# Reshaping a minibinder against EspC

A phenylalanine on one of the target's helices sat at the centre of the site, ringed by binder side chains. The target was EspC, an excreted virulence factor of type VII (ESX) secretion, and the binder had 94 residues. All structures and outcomes here were computed, and none was checked by experiment.

Target sequence: MADLVVDTDTLRELDSSLRLIVNTLDSAGGMSRSTADACGDGDLAGVLIDFADDWEDTREDMLDAVRSISDAVHMISSAFDEVDGKLLEALQKAMG

Starting binder: SLMGVIKYLIAVIKISKEMSPEDVPAAFFGLKLRASLPKKVDSKEEMKKEMKKILMDYAKKKGVSEDKVEKFVDKIVDIISKNPEIFENFLKIN

Co-folded model of the target and the binder:
């Protein structure tokens, strides 16, 4: 199982994806409106919008949680970069 | 669970370039419905039933027919289920 071995590029992609998810959740009204418009029925669209409006507190809770994870992933990615830099420095001294 | 939500959203983002522009908002709307469901939903059919129940509370207030709600739920689940990786993560939310 390779889940415990994560390369730095994968961590950066995850961080970027989480930031995009945060932006997406922040824009929830627009995405709900797009889905409602796509259904092609104005009365049904109102149903979908009312549901989405009531979901807003859940959206904000998810936003807070995703932001916290995104910050943690960013910190982990930065820590790996610092370690990699120290490993490179140590290798250069040993070879020098 | 939150990890389930994150895994689902990452999977959607990974294939978003290959999805129709309208399918991405639909996948996100489906997340709202799934997160509102009981923690354990064992089948696609049970999921559709529970999602319809949630939306019917709103539809009754506006006089919108159960048939319109059912067709919308079917469409949302069909969009999500087209990609097994998205659907697997979708079922594992909560």
């Amino acid at each position: 199982m390779a889940d415990l071995v994560v390369d730095t590029d994968t961590l950066r992609e995850l961080d970027s994806s989480l930031r995009l998810i945060v932006n997406t959740l922040d824009s929830a009204g627009g995405m709900s409106r797009s889905t409602a418009d796509a259904c092609g029925d104005g009365d049904l669209a109102g149903v979908l919008i009312d549901f989405a409006d009531d979901w807003e507190d859940t959206r904000e809770d998810m936003l807070d949680a995703v932001r916290s994870i995104s910050d943690a992933v960013h910190m982990i990615s930065s820590a790996f970069d610092e370690v990699d830099g120290k490993l490179l420095e140590a290798l250069q001294k040993a070879m020098g | 669970s939150l990890m389930g939500v994150i895994k689902y959203l990452i999977a959607v983002i990974k294939i978003s370039k290959e999805m129709s522009p309208e399918d991405v908002p639909a996948a996100f709307f489906g997340l709202k419905l799934r997160a509102s469901l009981p923690k354990k939903v064992d089948s696609k059919e049970e999921m559709k039933k529970e999602m319809k129940k949630i939306l019917m509370d709103y539809a009754k207030k506006k006089g919108v027919s159960e048939d319109k709600v059912e067709k919308f739920v079917d469409k949302i689940v069909d969009i999500i289920s087209k990609n097994p990786e998205i659907f697997e993560n979708f079922l594992k939310i909560n």

Binder helices 2 and 3 met around that phenylalanine, target F51, while helix 1 lay against target I21 and M62, and helix 4 reached target D41 and L44. Each mutant was made from the running best, initially the starting binder, and every replacement was on the binder.

## I to T at position 10, K to V at 32, L to M at 55

In predicted binding, the advantage went to the running best. The original side chains, one each on helices 1, 2 and 3, had covered target I21, W55 and F51, among others. The mutant could not be placed reliably, leaving the cause unresolved.

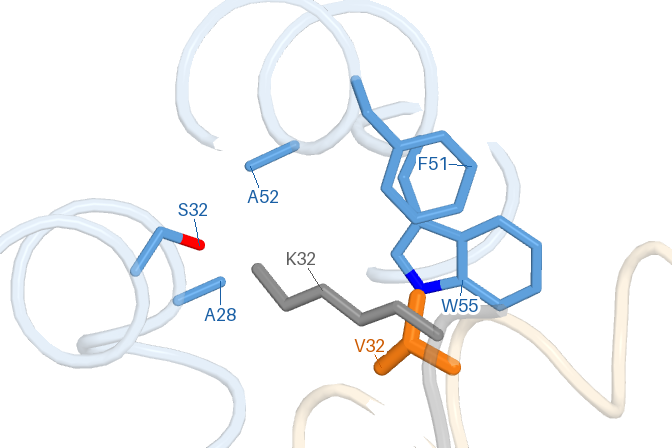
K (gray) to V (orange) at position 32, with target S32, F51 and W55 in blue. In every panel, a dashed line is a polar contact in that particular model; the text counts only contacts that most of the models share.

## L to M at position 9, F to V at 29, V to K at 64

This mutant was expected to bind less avidly than the running best, and its placement was uncertain. Binder F29 on helix 2 had spanned target S32, T35, L48 and F51. Valine was probably too small, though the other replacements might have disturbed packing on target I21 and V47.

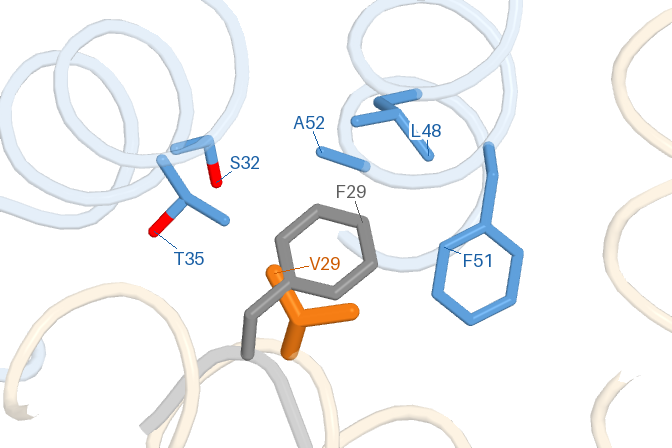
F to V at position 29, overlaid on the earlier pose near target T35, L48 and F51.

## I to P at position 13, P to K at 25, K to M at 32

These replacements hardly altered modelled binding and were not kept. Proline still touched target L20, and the new lysine hydrogen-bonded to target S34. Methionine gave up a hydrogen bond to target S32 but retained F51 and W55, suggesting that position 32 needed no positive charge.

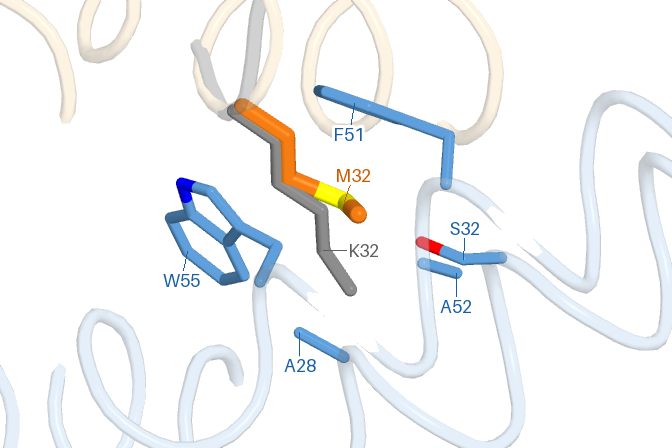
K to M at position 32, near target S32, F51 and W55.

## I to V at position 6, Y to L at 58

The mutant was predicted to perform worse than the running best and had no dependable pose. Binder I6 had touched target L18 and V66. Binder Y58 on helix 3 had rested against target F51 and hydrogen-bonded to D54, a bond leucine's side chain could not supply.

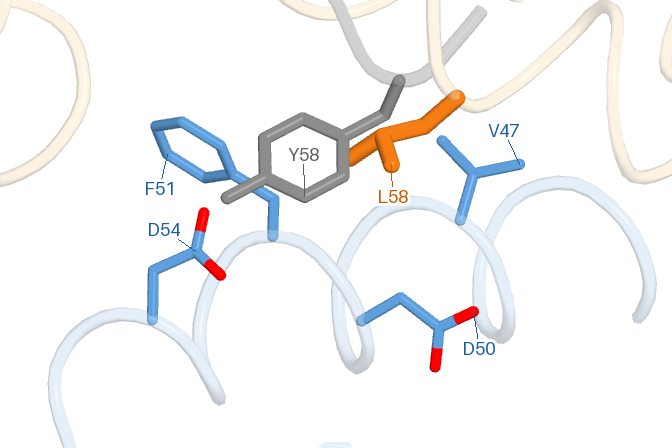
Y to L at position 58, near target D50, F51 and D54.

## F to V at position 29, L to F at 55

The running best held the advantage in computed binding. Both original residues had contacted target L48 and F51. A ring on helix 3 apparently could not replace the one removed from helix 2, though no trustworthy structure showed why.

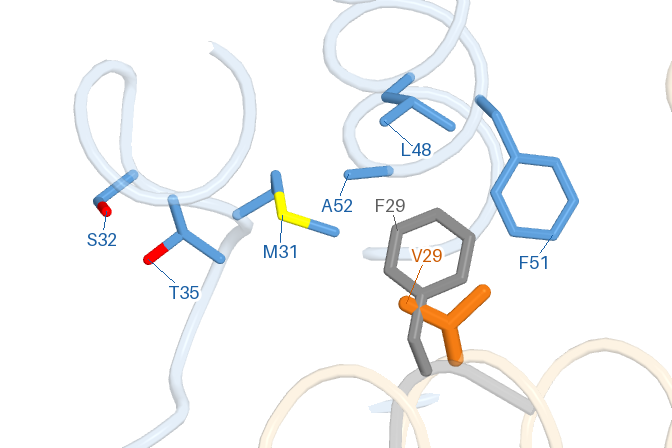
F to V at position 29, near target T35, L48 and F51.

## P to D at position 25, K to Q at 32

This mutant was expected to bind far more avidly and became the running best. On helix 2, aspartate kept proline's contacts with target M31 and T35 and added a hydrogen bond to S34. Glutamine reproduced lysine's contacts with target S32, F51 and W55, perhaps avoiding the cost of burying a charge. Neither replacement was tested alone.

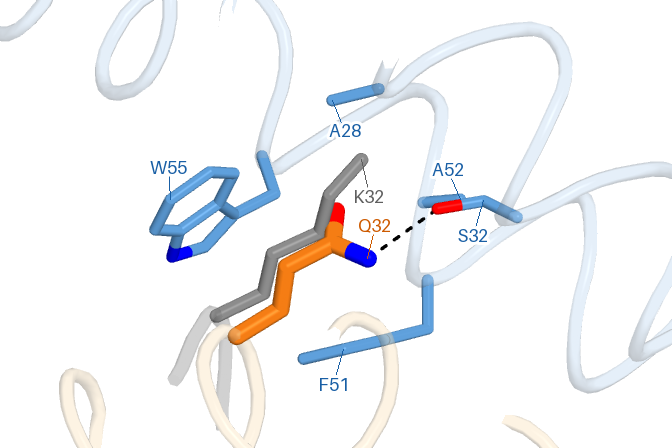
K to Q at position 32, near target S32, F51 and W55.

## L to W at position 33, Y to N at 58

Swapped into the running best, this pair severely impaired predicted binding. Tryptophan still touched target F51, but asparagine lost F51 and D54, hydrogen-bonding to target D50 instead. Binder D25 also lost its bonds to target S34 and T35, so the damage may have spread.

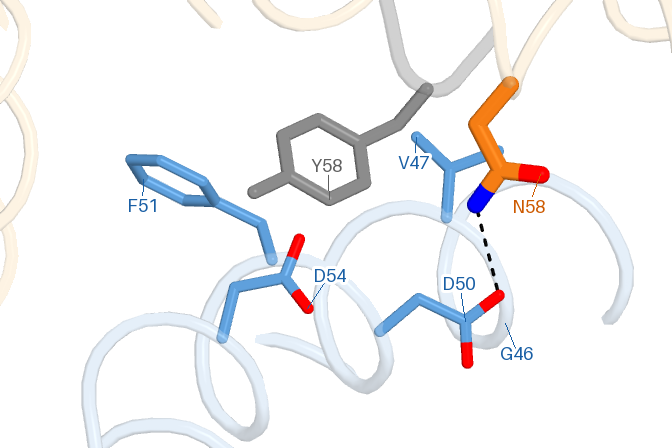
Y to N at position 58, near target D50, F51 and D54.

## F to A at position 29, L to E at 33, K to N at 62

In the predictions, this mutant performed far worse than the running best and found no convincing placement. It removed two hydrophobic side chains from target F51, along with the charge that had paired with target D50. Any of these losses could have contributed.

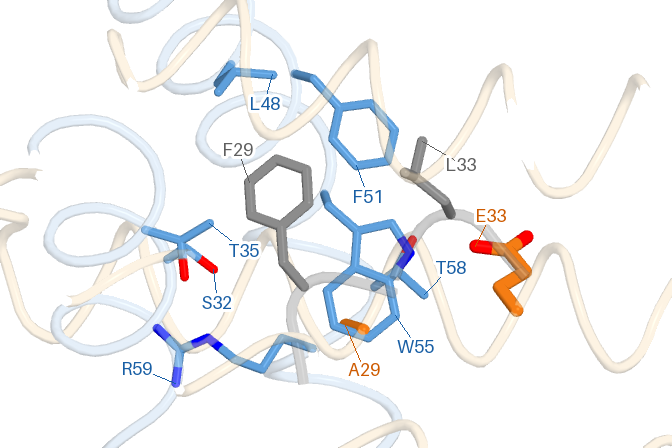
F to A at position 29 and L to E at 33, overlaid on the earlier pose near target F51 and W55.

## Y to I at position 58, A to E at 59

Modelled binding favored the running best by a wide margin. Isoleucine touched target V47 and F51 but lost the hydrogen bond to D54. Glutamate put a charge against hydrophobic target V47, probably a poor match, and binder K62 lost its packing there.

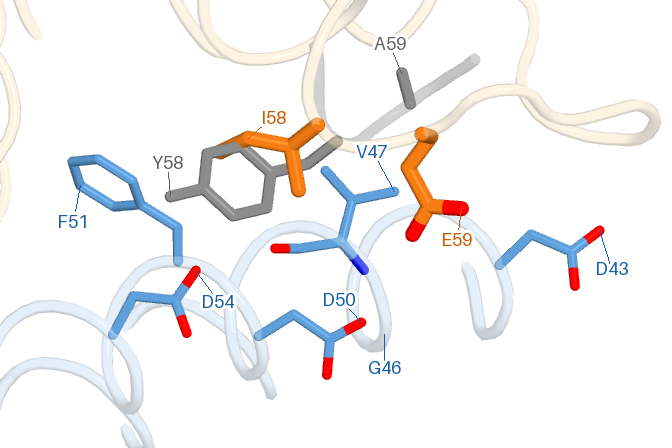
Y to I at position 58 and A to E at 59, near target V47, F51 and D54.

## Q to W at position 32, F to Y at 72

This binder was expected to hold the target less avidly than the running best. Tryptophan reached target R59 and M62 but surrendered hydrogen bonds to S32 and W55, possibly a poor trade. On helix 4, tyrosine exchanged target T35 for C39 and L44.

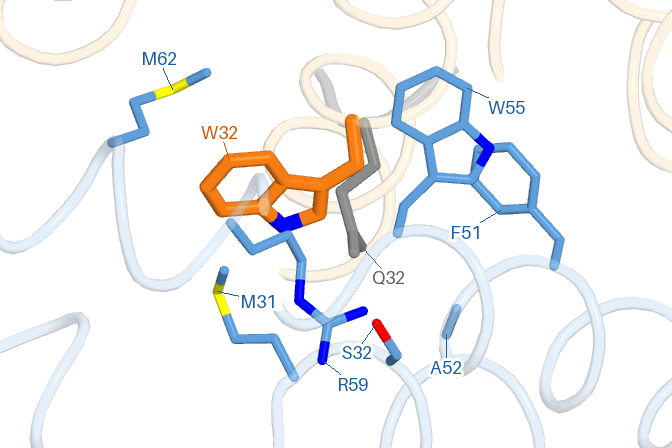
Q to W at position 32, near target F51, W55 and M62.

## I to V at position 6, F to I at 29

These replacements sharply weakened computed binding. Valine retained only target L18, losing I21 and V66, while isoleucine retained only target T35. Hydrophobicity alone seemed insufficient without the reach of the larger side chains.

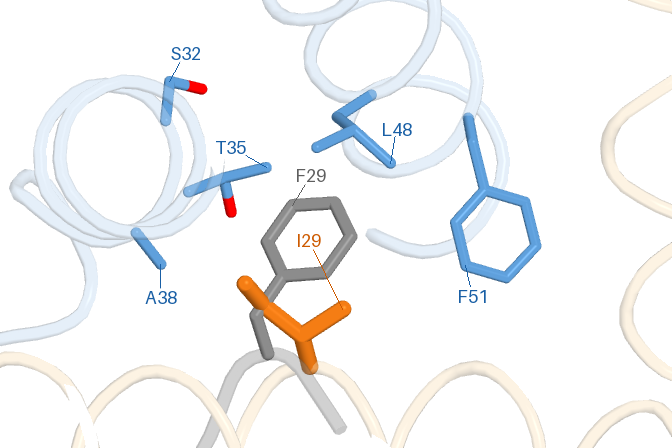
F to I at position 29, near target T35, L48 and F51.

## A to N at position 26, Y to K at 58

The mutant was predicted to perform about on par with the running best and was not kept. Asparagine added a hydrogen bond to target T35, while binder D25 lost one to target S34. Lysine lay against target D50 and F51 and formed a salt bridge with D54, plausibly filling both of tyrosine's roles.

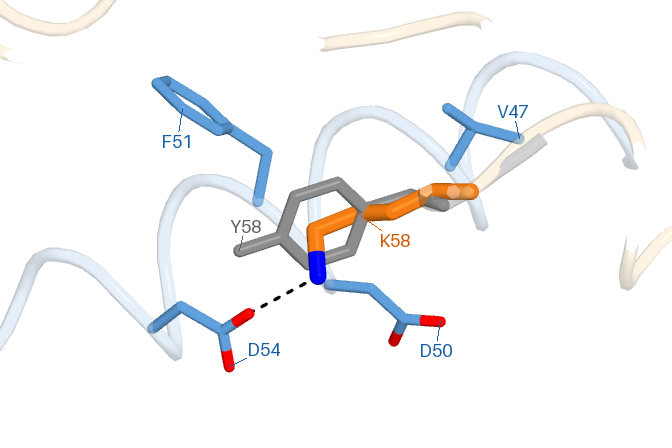
Y to K at position 58, near target D50, F51 and D54.

## I to Q at position 13, F to Q at 28, A to L at 35

The advantage in predicted binding lay with the running best. Binder F28 on helix 2 had covered target T24, L25, A28 and M31, a patch glutamine only grazed, and position 13 lost target I21. Leucine's added packing on target W55 and M62 apparently did not compensate.

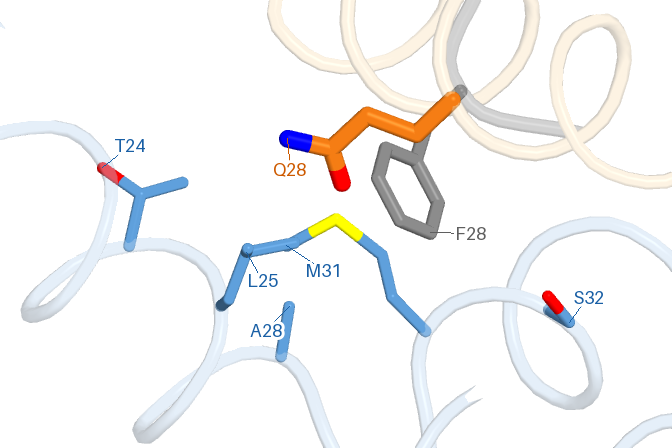
F to Q at position 28, near target T24, A28 and M31.

## L to M at position 2, F to M at 28

This mutant was expected to bind about as avidly as the running best, which stayed in place. Position 2 kept target M62 and A65, and position 28 kept target T24 and M31. A flexible nonpolar chain seemed an adequate substitute for that ring.

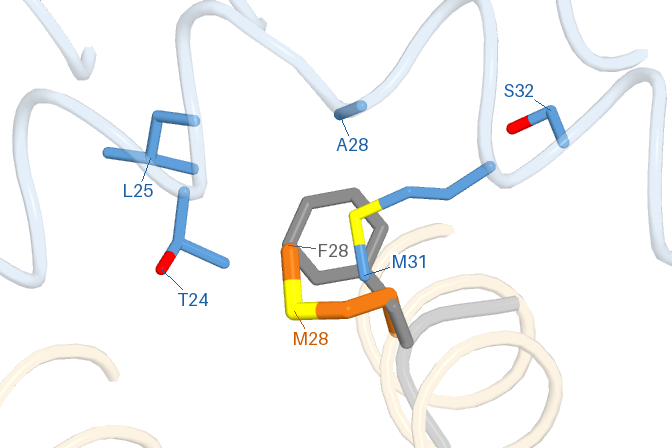
F to M at position 28, near target T24, A28 and M31.

## V to F at position 12, A to F at 26, L to F at 31

Together these replacements greatly boosted predicted binding and were carried forward. On helix 2, binder F26 covered target T35 and A38, where alanine had only brushed T35. Binder F31 reached target W55 and M62, whereas leucine had made no lasting contact. The rings probably buried more surface, although their effects were not separated. Position 12 had no stable target contact before or after.

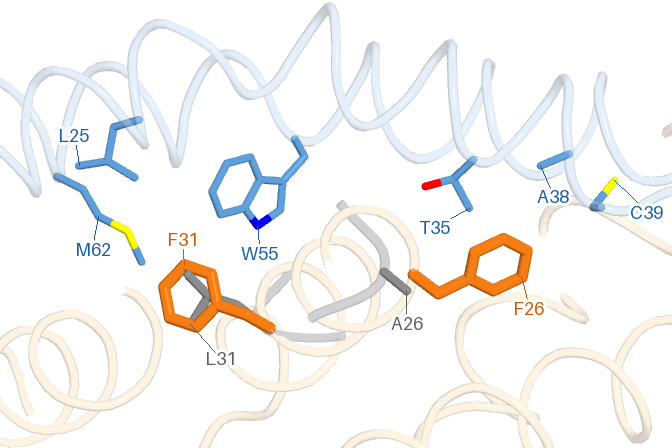
A to F at position 26 and L to F at 31, near target T35, A38, W55 and M62.

## Q to E at position 32, A to M at 35

As modelled, this mutant performed worse than the new running best. Glutamate kept glutamine's contacts and methionine added packing on target W55 and M62, so the contacts did not explain the loss. A negative charge beside aromatic rings may have been costly.

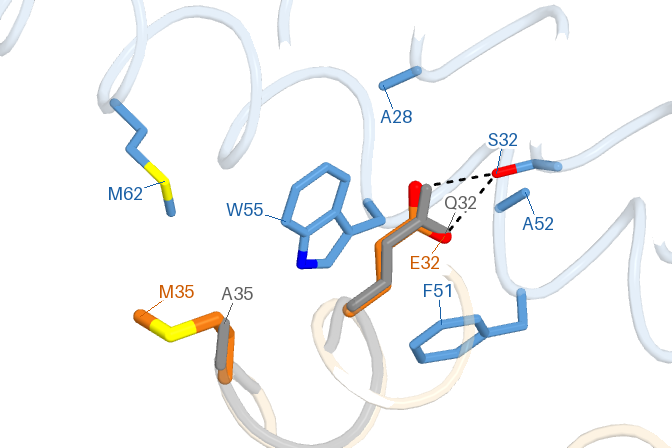
Q to E at position 32 and A to M at 35, near target F51, W55 and M62.

## D to N at position 25, Q to M at 32

Predicted binding was roughly a tie, and the running best stood. Asparagine preserved the contacts with target M31 and T35, suggesting that aspartate's charge was dispensable. Methionine traded the hydrogen bond to target S32 for packing on A52.

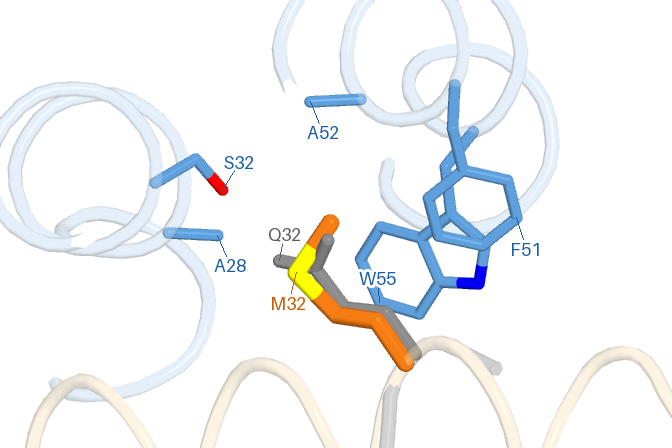
Q to M at position 32, near target S32, A52 and W55.

## K to Y at position 62, V to L at 64

The mutant was expected to bind about as avidly as the running best and was not adopted. On helix 3, tyrosine replaced the salt bridge to target D50 with hydrogen bonds to D50 and the G46 backbone, perhaps an even exchange. In the following loop, leucine swapped target V47 for L44.

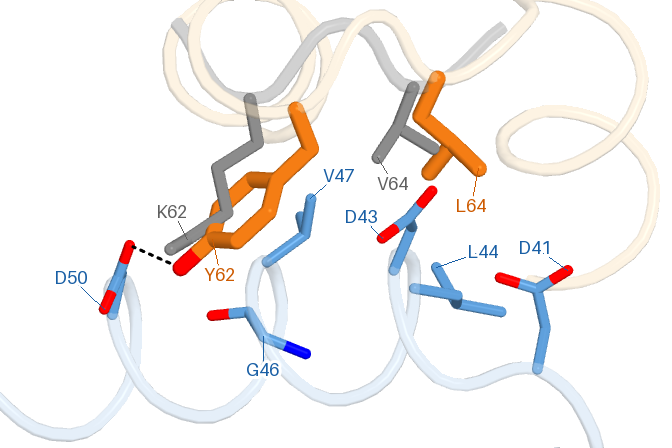
K to Y at position 62 and V to L at 64, near target D43, G46 and D50.

## D to W at position 25, F to W at 29

These replacements greatly impaired modelled binding. Binder W25 gained contacts around target T35 to C39, and binder W29 kept target L48 and F51 but lost T35. Binder E22 and F26 both came off target A38, suggesting that the bulky tryptophans crowded their neighbors.

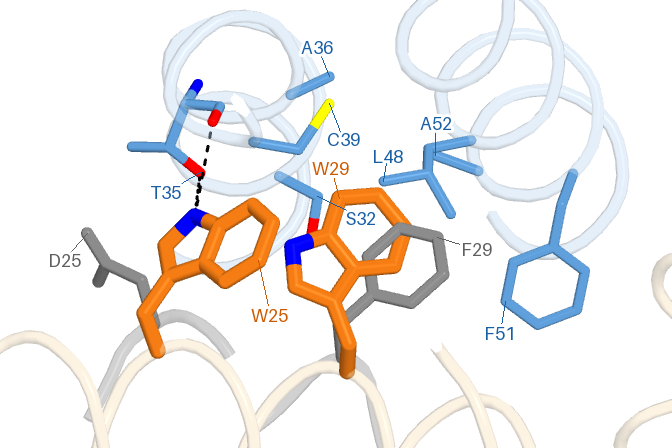
D to W at position 25 and F to W at 29, near target T35, L48 and F51.

## The resulting binder and its interface

The best design overall combined V to F at position 12, P to D at 25, A to F at 26, L to F at 31 and K to Q at 32. It was predicted to bind far better than the starting binder, with a confidently modelled interface.

Final binder: SLMGVIKYLIAFIKISKEMSPEDVDFAFFGFQLRASLPKKVDSKEEMKKEMKKILMDYAKKKGVSEDKVEKFVDKIVDIISKNPEIFENFLKIN

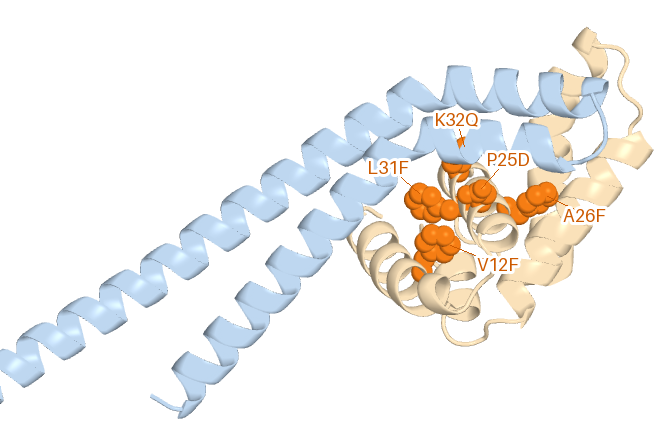
The final complex, with the target pale blue, the binder pale orange and the replaced side chains as orange spheres.

The predictions favored a largely hydrophobic helix 2, with phenylalanine at position 29 against target L48 and F51, at 26 against target T35 and A38, and at 31 against target W55 and M62. Position 28 accepted phenylalanine or methionine, 32 suited glutamine or methionine, and 25 took aspartate or asparagine. On helix 3, tyrosine or lysine at 58 and 62 combined packing with polar bonds to target D54 and D50, respectively.

Because replacements always came in groups, each preference remained an inference. The predictions argued against shrinking or enlarging binder F29, shortening binder I6, putting glutamine at 28, placing valine, tryptophan or glutamate at 32, or leaving position 58 unable to bond with target D54.